Engineer: The target is a polymerase beta nucleotidyltransferase domain-containing protein from Ignavibacteria, possibly a single domain of it.

Target sequence: MKDERLNNIVKILIDKLHPKKLILFGSRGKEVASFNSDYDIAVDTNQISIREKRELKEKIDEIIGLHKFDLVFLKEVEKGFADLIQKTGKVIYER

Starting nanobody, numbered sequentially: EVQLVESGGGLVQPGGSLRLSCAASGFTSSSYFMAWFRQAPGKEREGVSGILTSSGDTYYADSVKGRFTISSDNAKNTVYLQMNSLRPEDTAVYYCARIAFIVSFEVLEDNAEYWGKGTLVTVSS

Folding the sequences together gives this model.
């Protein structure tokens, strides 16, 4: 169930963002369990518009229900945070 | 044309070892996931191990952790599965596959893009 949701989210991200890389981090990437598990995914891709981000979030929210989805664009965040994600996260897609 | 060719299967006694090879050709990318699957008689096909060829990151099903080791030789476009401490329940046809992305072994087959023909491993006294 949770793996099916994550698998569908990743398919949407690949289709809409055409990323170079996707990294799972946070509780799912480090296998740290928490109540109301969240999906924390980092993406290496070009920045998209605010409208496109909102439309993408709405589509993903239909899949995750009450769980939180957090999408981090590696090119948009502070270098130290991006480096931490790449060091500690789990690569799930790379082209 | 993408082709995946497995080799190295055979008959081995319990506790023995085999090394499977998957030779890939026709790929246009230098970074991709390759995975091993197996299908025992009367069972559904299941994921066994995976590797991201760019980083060497490896992934294992719980049933094979500590016994199987996946590796790659990128110069030869070949992925290997070293199988140690083999048991009768490891008897299966082993397939290699190129995988679009890896989330978990429970959904791994859904993400397979290309398959080899398989190689038979028999573990029997």
């Amino acid at each position: 169930m949770k793996d099916e949701r994550l698998n569908n989210i990743v398919k949407i991200l690949i289709d809409k963002l055409h990323p170079k890389k996707l990294i799972l981090f946070g509780s799912r990437g480090k296998e740290v369990a928490s109540f109301n598990s969240d999906y924390d995914i980092a993406v290496d891709t070009n920045q998209i518009s605010i409208r496109e981000k909102r439309e993408l979030k709405e589509k993903i929210d239909e899949i995750i229900g009450l769980h939180k989805f957090d999408l981090v664009f590696l090119k948009e965040v502070e270098k130290g945070f991006a480096d931490l994600i790449q060091k500690t996260g789990k690569v799930i897609y790379e082209r | 044309e993408v082709q995946l060719v497995e080799s190295g299967g055979g008959l081995v006694q319990p506790g023995g070892s085999l090394r499977l090879s998957c030779a890939a050709s026709g790929f246009t990318s230098s970074s991709y996931f390759m995975a091993w699957f197996r299908q025992a008689p009367g069972k559904e096909r299941e994921g066994v191990s995976g590797i991201l060829t760019s980083s060497g990151d490896t992934y294992y099903a719980d049933s094979v952790k500590g016994r199987f080791t996946i590796s790659s030789d990128n110069a030869k476009n070949t992925v290997y599965l070293q199988m140690n401490s083999l048991r009768p329940e490891d008897t299966a046809v082993y397939y290699c596959a190129r995988i679009a992305f890896i989330v978990s072994f429970e959904v791994l087959e859904d993400n397979a893009e290309y398959w080899g023909k398989g190689t038979l491993v028999t573990v029997s006294s």

Analyst: All structures and binding effects here are model predictions, and experiments might show something different.

Engineer: The first candidate is I102F, in CDR3. The binder's Ile102 makes a backbone-to-backbone hydrogen bond with the target's Ile92. What does phenylalanine do?

Analyst: It gives a better predicted binder, which becomes the parent sequence. Phe102 keeps the same bond to the target strand. That bond doesn't involve the side chain, so the contacts leave the gain unexplained.

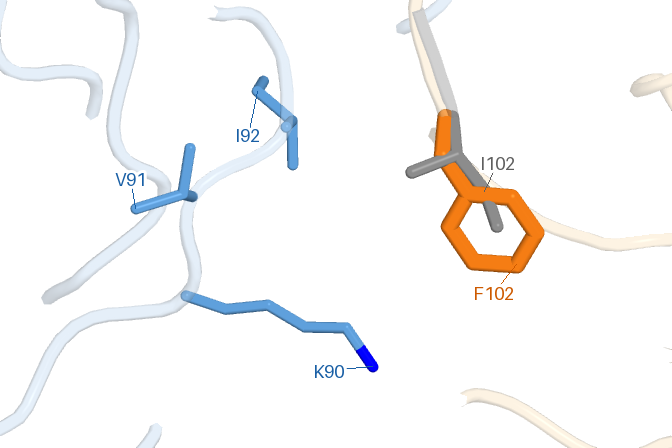
I102F beside target Lys90, Val91 and Ile92, with the old side chain gray, the new one orange and target residues blue. In every panel, a dashed line is a polar contact in that particular model; the description keeps to bonds found in a majority of the models.

Engineer: What about S31T in CDR1? Ser31 lies against the target's Glu94 and hydrogen-bonds to it.

Analyst: Predicted binding is about the same, so Ser31 stays. Threonine rests against target Glu94 and Arg95 but lacks the hydrogen bond, and the two effects may cancel.

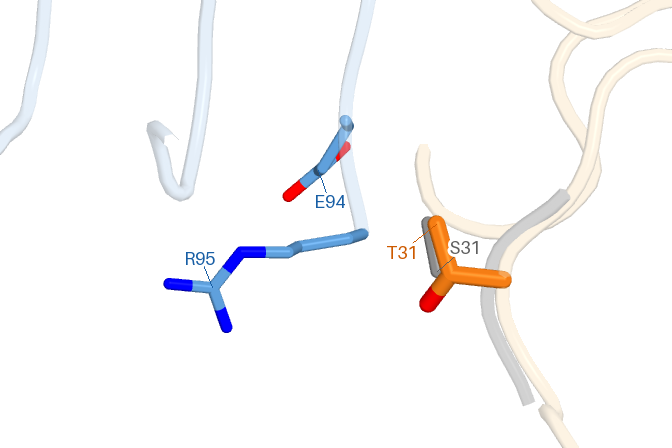
S31T with target Glu94 and Arg95.

Engineer: In CDR2, Leu52 sits against the target's Val91. How does L52E fare?

Analyst: It is computed to be strongly unfavorable. The Val91 contact goes, and the new carboxylate lies near the target's Glu94. Binder Val103 picks up a contact with target Asp3, but charge repulsion and lost hydrophobic packing probably outweigh it.

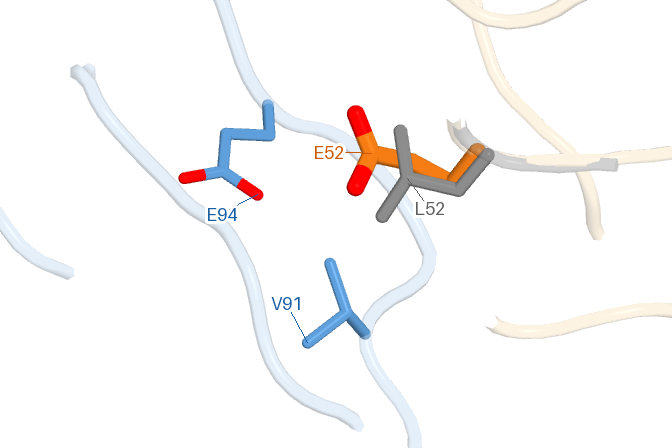
L52E with target Val91 and Glu94.

Engineer: Next is L52R+E106D. Leu52 again starts on target Val91, while Glu106 in CDR3 is near the target's similarly charged Asp3.

Analyst: This candidate is a better predicted binder, and both substitutions enter the parent sequence. Arg52 retains the Val91 contact and hydrogen-bonds to the backbone of target Val91 and Ile92. Asp106 remains near Asp3. Binder Phe102 now touches target Lys90, and Val103 makes a backbone hydrogen bond to it. Meanwhile, binder Phe33 loses target Ile92, and Tyr59 gives up its Lys90 contact and its bond to Val91. Arginine plausibly suits the strand because it offers both a long aliphatic stem and hydrogen-bond donors, but neither substitution is tested alone.

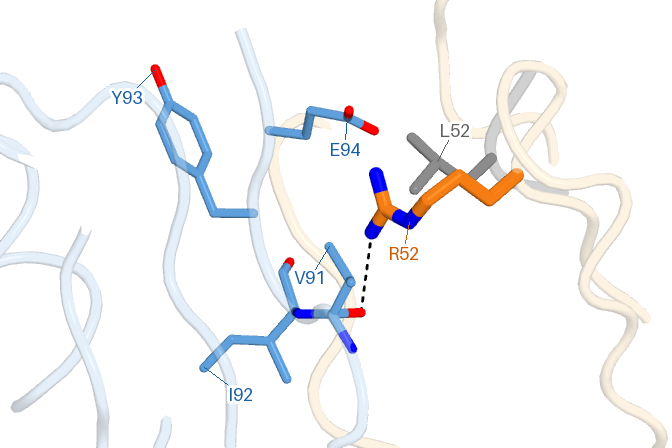
L52R with target Val91, Ile92, Tyr93 and Glu94.

Engineer: Val107 in CDR3 lies against Asp3, Glu4 and Asn7 on the target's first helix. What happens with V107D?

Analyst: The result is a poorer predicted binder, so valine stays. Asp107 touches target Lys2 and Asn7, and hydrogen-bonds to Asn7 and the Asp3 backbone. Binder Asp106 leaves Asp3 for target Met1 and Lys2, bonding to the Met1 backbone. However, binder Ser104 loses its hydrogen bond to Asp3, and Val103 comes off Asn7. The new polar contacts may not repay those losses and the cost of stripping water from a carboxylate.

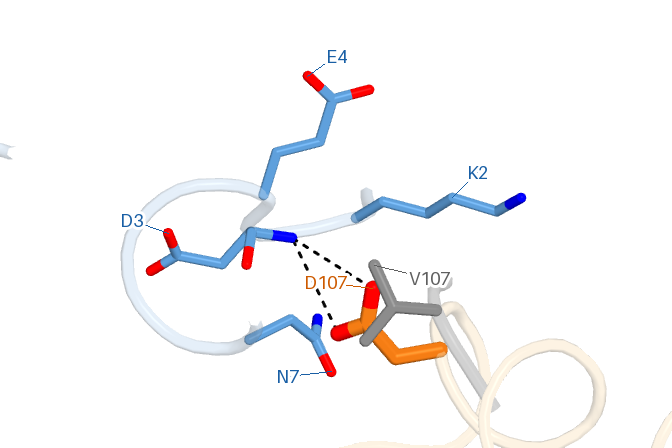
V107D with target Lys2, Asp3, Glu4 and Asn7.

Engineer: And S31T+V107D together? In this parent sequence, Ser31 only grazes target Glu94, and Val107 has the same helix contacts.

Analyst: The pair is computed to be strongly unfavorable. Thr31 settles against Glu94, while Asp107 brings the same gains and losses as before. The drop is larger than with V107D alone, although S31T was neutral earlier, and the contacts don't show why.

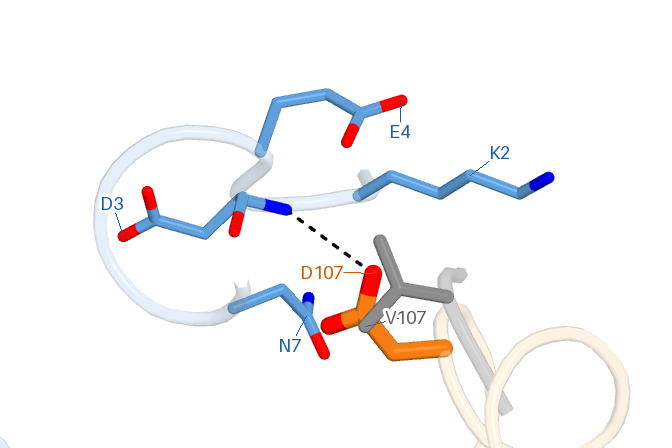
V107D, from the paired substitution, with target Lys2, Asp3, Glu4 and Asn7.

Engineer: Now take Y32S+A100L+F102W+V103I. Tyr32 in CDR1 has no stable target contact, and Ala100 in CDR3 just brushes target Tyr93. Phe102 touches target Lys90 and pairs with the Ile92 backbone. Val103 lies on target Leu6 and Asn7, with a backbone bond to Lys90.

Analyst: The combination is computed to be favorable and becomes the parent sequence. Ser32 contacts target Glu94 and hydrogen-bonds to its backbone. Leu100 reaches target Ile14 and Tyr93. Trp102 keeps the Ile92 pairing, and Ile103 covers target Asp3, Leu6 and Asn7, though both positions lose their Lys90 contacts. Binder Phe33 now rests on Ile92 and Tyr93, and Arg52 trades its bonds to the target backbone for a salt bridge with Glu94. Larger hydrophobic side chains may fill the space between helix and strand more fully, but no single substitution can take the credit.

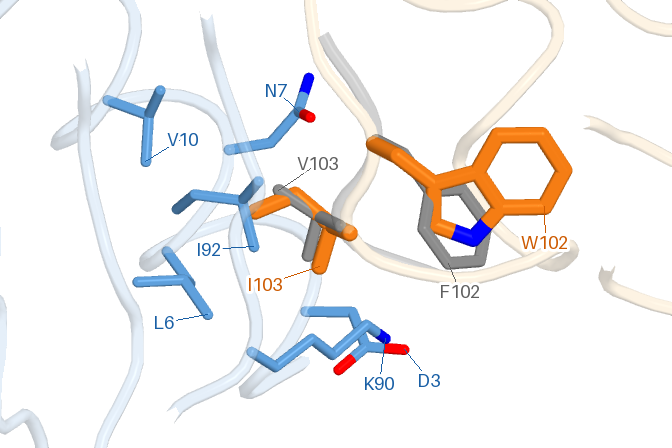
V103I and F102W with target Asp3, Leu6, Asn7, Val10, Lys90 and Ile92.

Engineer: What about D106N+D110S, both in CDR3? Asp106 is near the target's negative Asp3, and Asp110 has only marginal contact with target Asn7.

Analyst: That is a much poorer predicted binder, and both aspartates stay. No reliable binding arrangement emerges, so there are no new contacts to read. Either residue might support the loop's shape, but the pair can't tell us which matters.

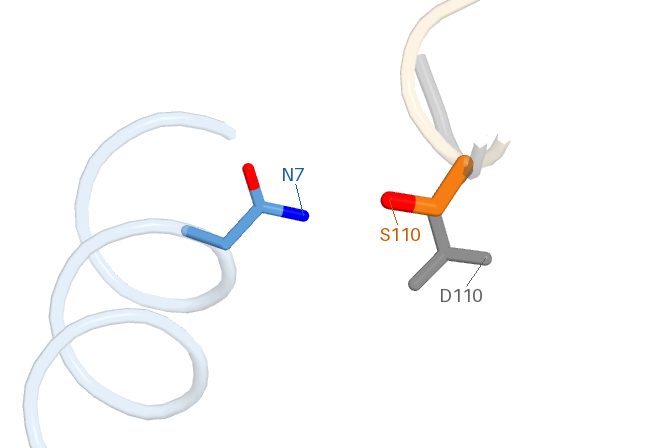
D110S near target Asn7, with the variant overlaid on the parent sequence's pose.

Engineer: Then consider D110L alone, replacing the aspartate that skims target Asn7.

Analyst: It is computed to be highly unfavorable, again without a dependable pose. Asp110 therefore seems to matter more than its slight contact suggests. A role in organizing CDR3 would fit both candidates that replace it, though that is an inference.

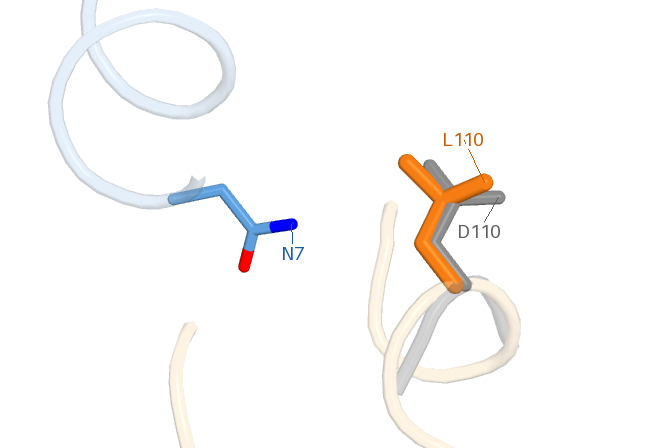
D110L near target Asn7, overlaid on the parent sequence's pose.

Engineer: Next comes R52W+V107R. Arg52 touches target Val91 and forms a salt bridge with Glu94, though it is also near the positive Lys21. Val107 sits on target Asp3, Glu4 and Asn7.

Analyst: This candidate is a far poorer predicted binder and is set aside. It cannot be placed on the target with confidence. Tryptophan can't form the salt bridge, and arginine may be too long for valine's spot, but their effects can't be separated.

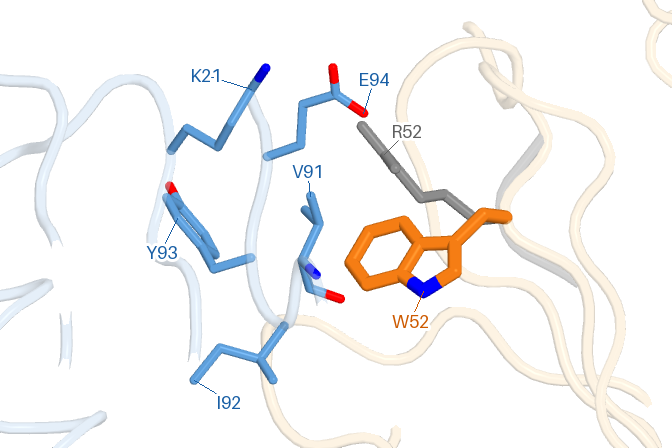
R52W with target Lys21, Val91, Ile92, Tyr93 and Glu94, overlaid on the parent sequence's pose.

Engineer: How does S32T compare? Ser32 touches target Glu94 and hydrogen-bonds to its backbone.

Analyst: It is computed to be roughly neutral, and serine is retained. Thr32 also touches Glu94, with a hydrogen bond now to the side chain. Either small hydroxyl residue appears to serve.

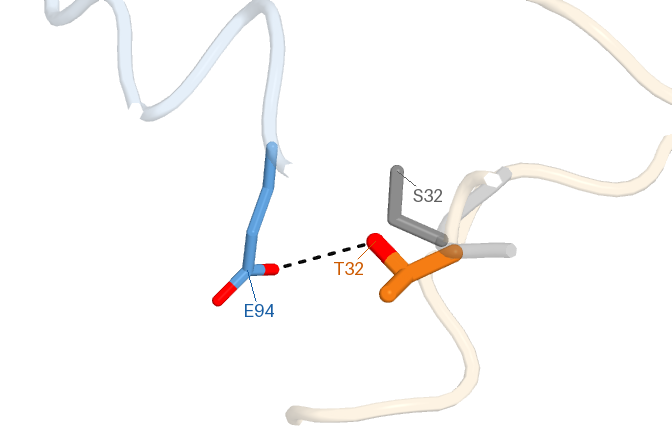
S32T with target Glu94.

Engineer: Ser104 in CDR3 hydrogen-bonds to the target's Asp3. What does S104R do?

Analyst: It makes a much poorer predicted binder. The nanobody adopts a different pose, with Arg104 pairing backbone to backbone with target Glu76 and touching Val77 and Glu78. Although arginine complements Asp3 in charge, it may be too bulky to fit where serine does.

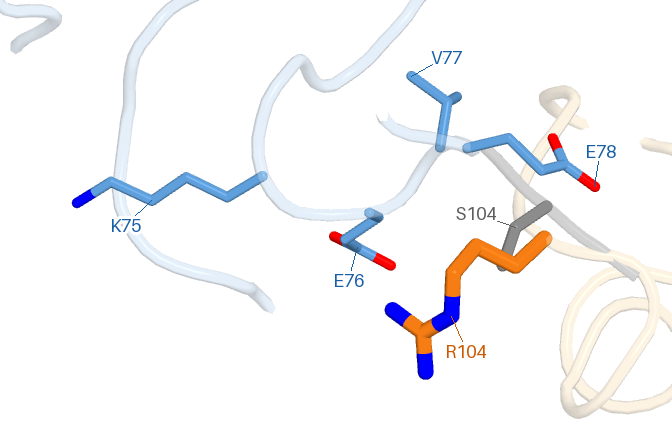
S104R with target Lys75, Glu76, Val77 and Glu78, with the previous binder overlaid on the new pose.

Engineer: Tyr59 in CDR2 is by now only lightly in touch with target Lys90 and Val91. What about Y59R?

Analyst: The substitution is computed to be very unfavorable. The pose shifts, and Arg59 lies against target Ala33 and Phe35, hydrogen-bonding to the Ser34 backbone. Binder Ser32 loses its packing on target Glu94, and Ile103 comes off Asp3. The new contacts seem to come at the expense of the established fit.

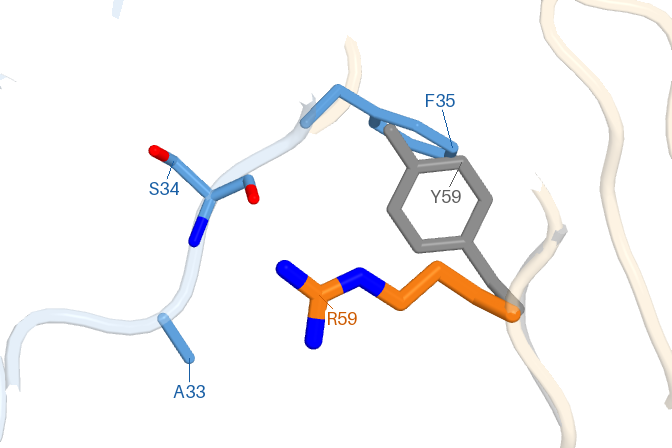
Y59R with target Ala33, Ser34 and Phe35, with the previous binder overlaid on the new pose.

Engineer: D106K reverses the charge of Asp106, which sits near target Asp3. How does that come out?

Analyst: It is a far poorer predicted binder, with no trustworthy pose. Simple charge matching would favor lysine, so it doesn't explain this. Both improved designs since position 106 was first changed carry aspartate, and an acidic residue there may help the loop hold its shape.

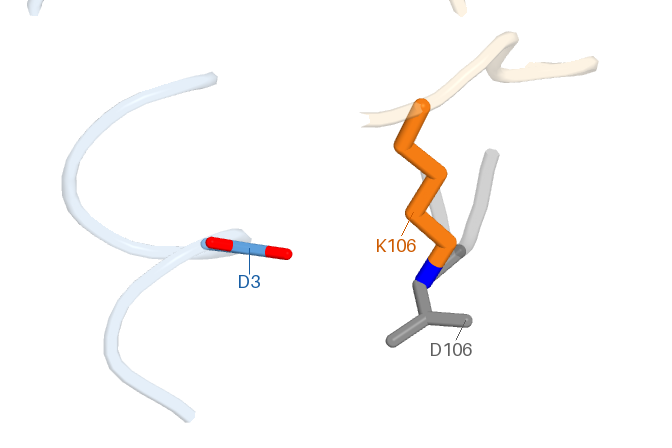
D106K near target Asp3, overlaid on the parent sequence's pose.

Engineer: Phe101 in CDR3 contacts the target's Asn7, Val10, Lys11, Ile14 and Tyr93. What is the effect of F101R?

Analyst: It is computed to be strongly unfavorable, and no convincing complex is predicted. The phenyl ring spans a largely hydrophobic patch between helix and strand. Arginine would probably lose that fit and put a charge near target Lys11.

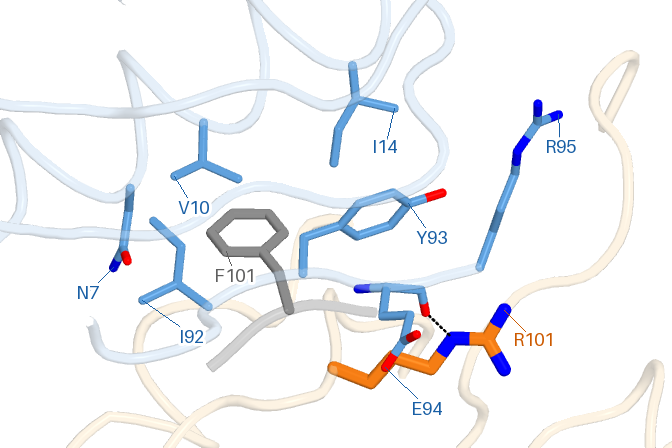
F101R with target Asn7, Val10, Ile14, Ile92, Tyr93, Glu94 and Arg95.

Engineer: And F33Y+S54A? Phe33 in CDR1 rests on target Ile92 and Tyr93, and Ser54 in CDR2 hydrogen-bonds to target Glu94.

Analyst: Together they give a much poorer predicted binder, so neither is kept. Tyr33 hydrogen-bonds to the target's Val91 backbone and still touches Ile92, but loses Tyr93. Ala54 makes no lasting contact, and binder Ser32 no longer packs against Glu94. A weaker hold around Glu94 is a plausible cause, though either substitution could contribute.

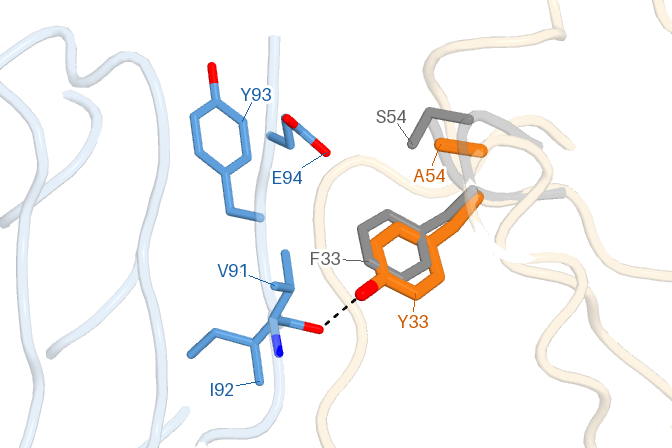
F33Y and S54A with target Val91, Ile92, Tyr93 and Glu94.

Engineer: Which design is best overall?

Analyst: The one carrying Y32S+L52R+A100L+I102W+V103I+E106D. It is a far better predicted binder than the starting nanobody, and its interface is modelled with confidence.

Its sequence is: EVQLVESGGGLVQPGGSLRLSCAASGFTSSSSFMAWFRQAPGKEREGVSGIRTSSGDTYYADSVKGRFTISSDNAKNTVYLQMNSLRPEDTAVYYCARILFWISFDVLEDNAEYWGKGTLVTVSS

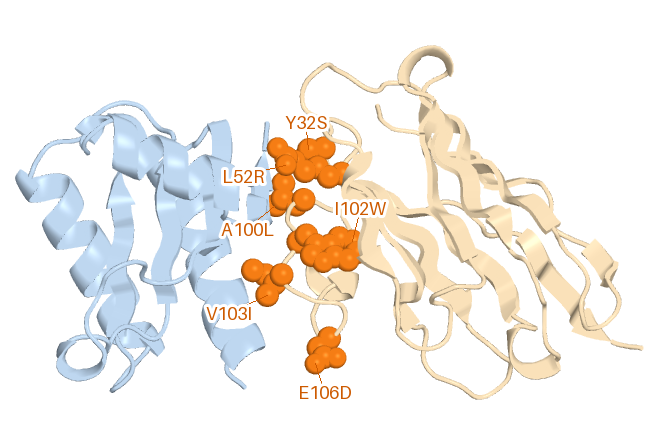
The final complex, with the target pale blue, the binder pale orange and side chains that differ from the start as orange spheres.

Engineer: So what does this target want from a binder?

Analyst: The predictions favor a hydrophobic CDR3 that bridges the target's first helix and last strand. Binder Phe101 is central, with Leu100 on target Ile14 and Tyr93, Ile103 on Leu6, and compact Val107 against the helix's start. An aromatic residue at binder position 102 is favored, its backbone paired with target Ile92. Binder Ser104 and Asn111 add hydrogen bonds to target Asp3 and Asn7.

Along the strand, the favored design puts binder Phe33 on target Ile92 and Tyr93, and surrounds target Glu94 with Arg52, Ser54 and a small hydroxyl residue at position 32.

The predictions disfavor glutamate at binder position 52, aspartate at 107, and arginine at 59, 101 or 104. They also favor keeping Asp106 and Asp110, since a residue that looks mismatched or idle at the interface may still support the loop that binds.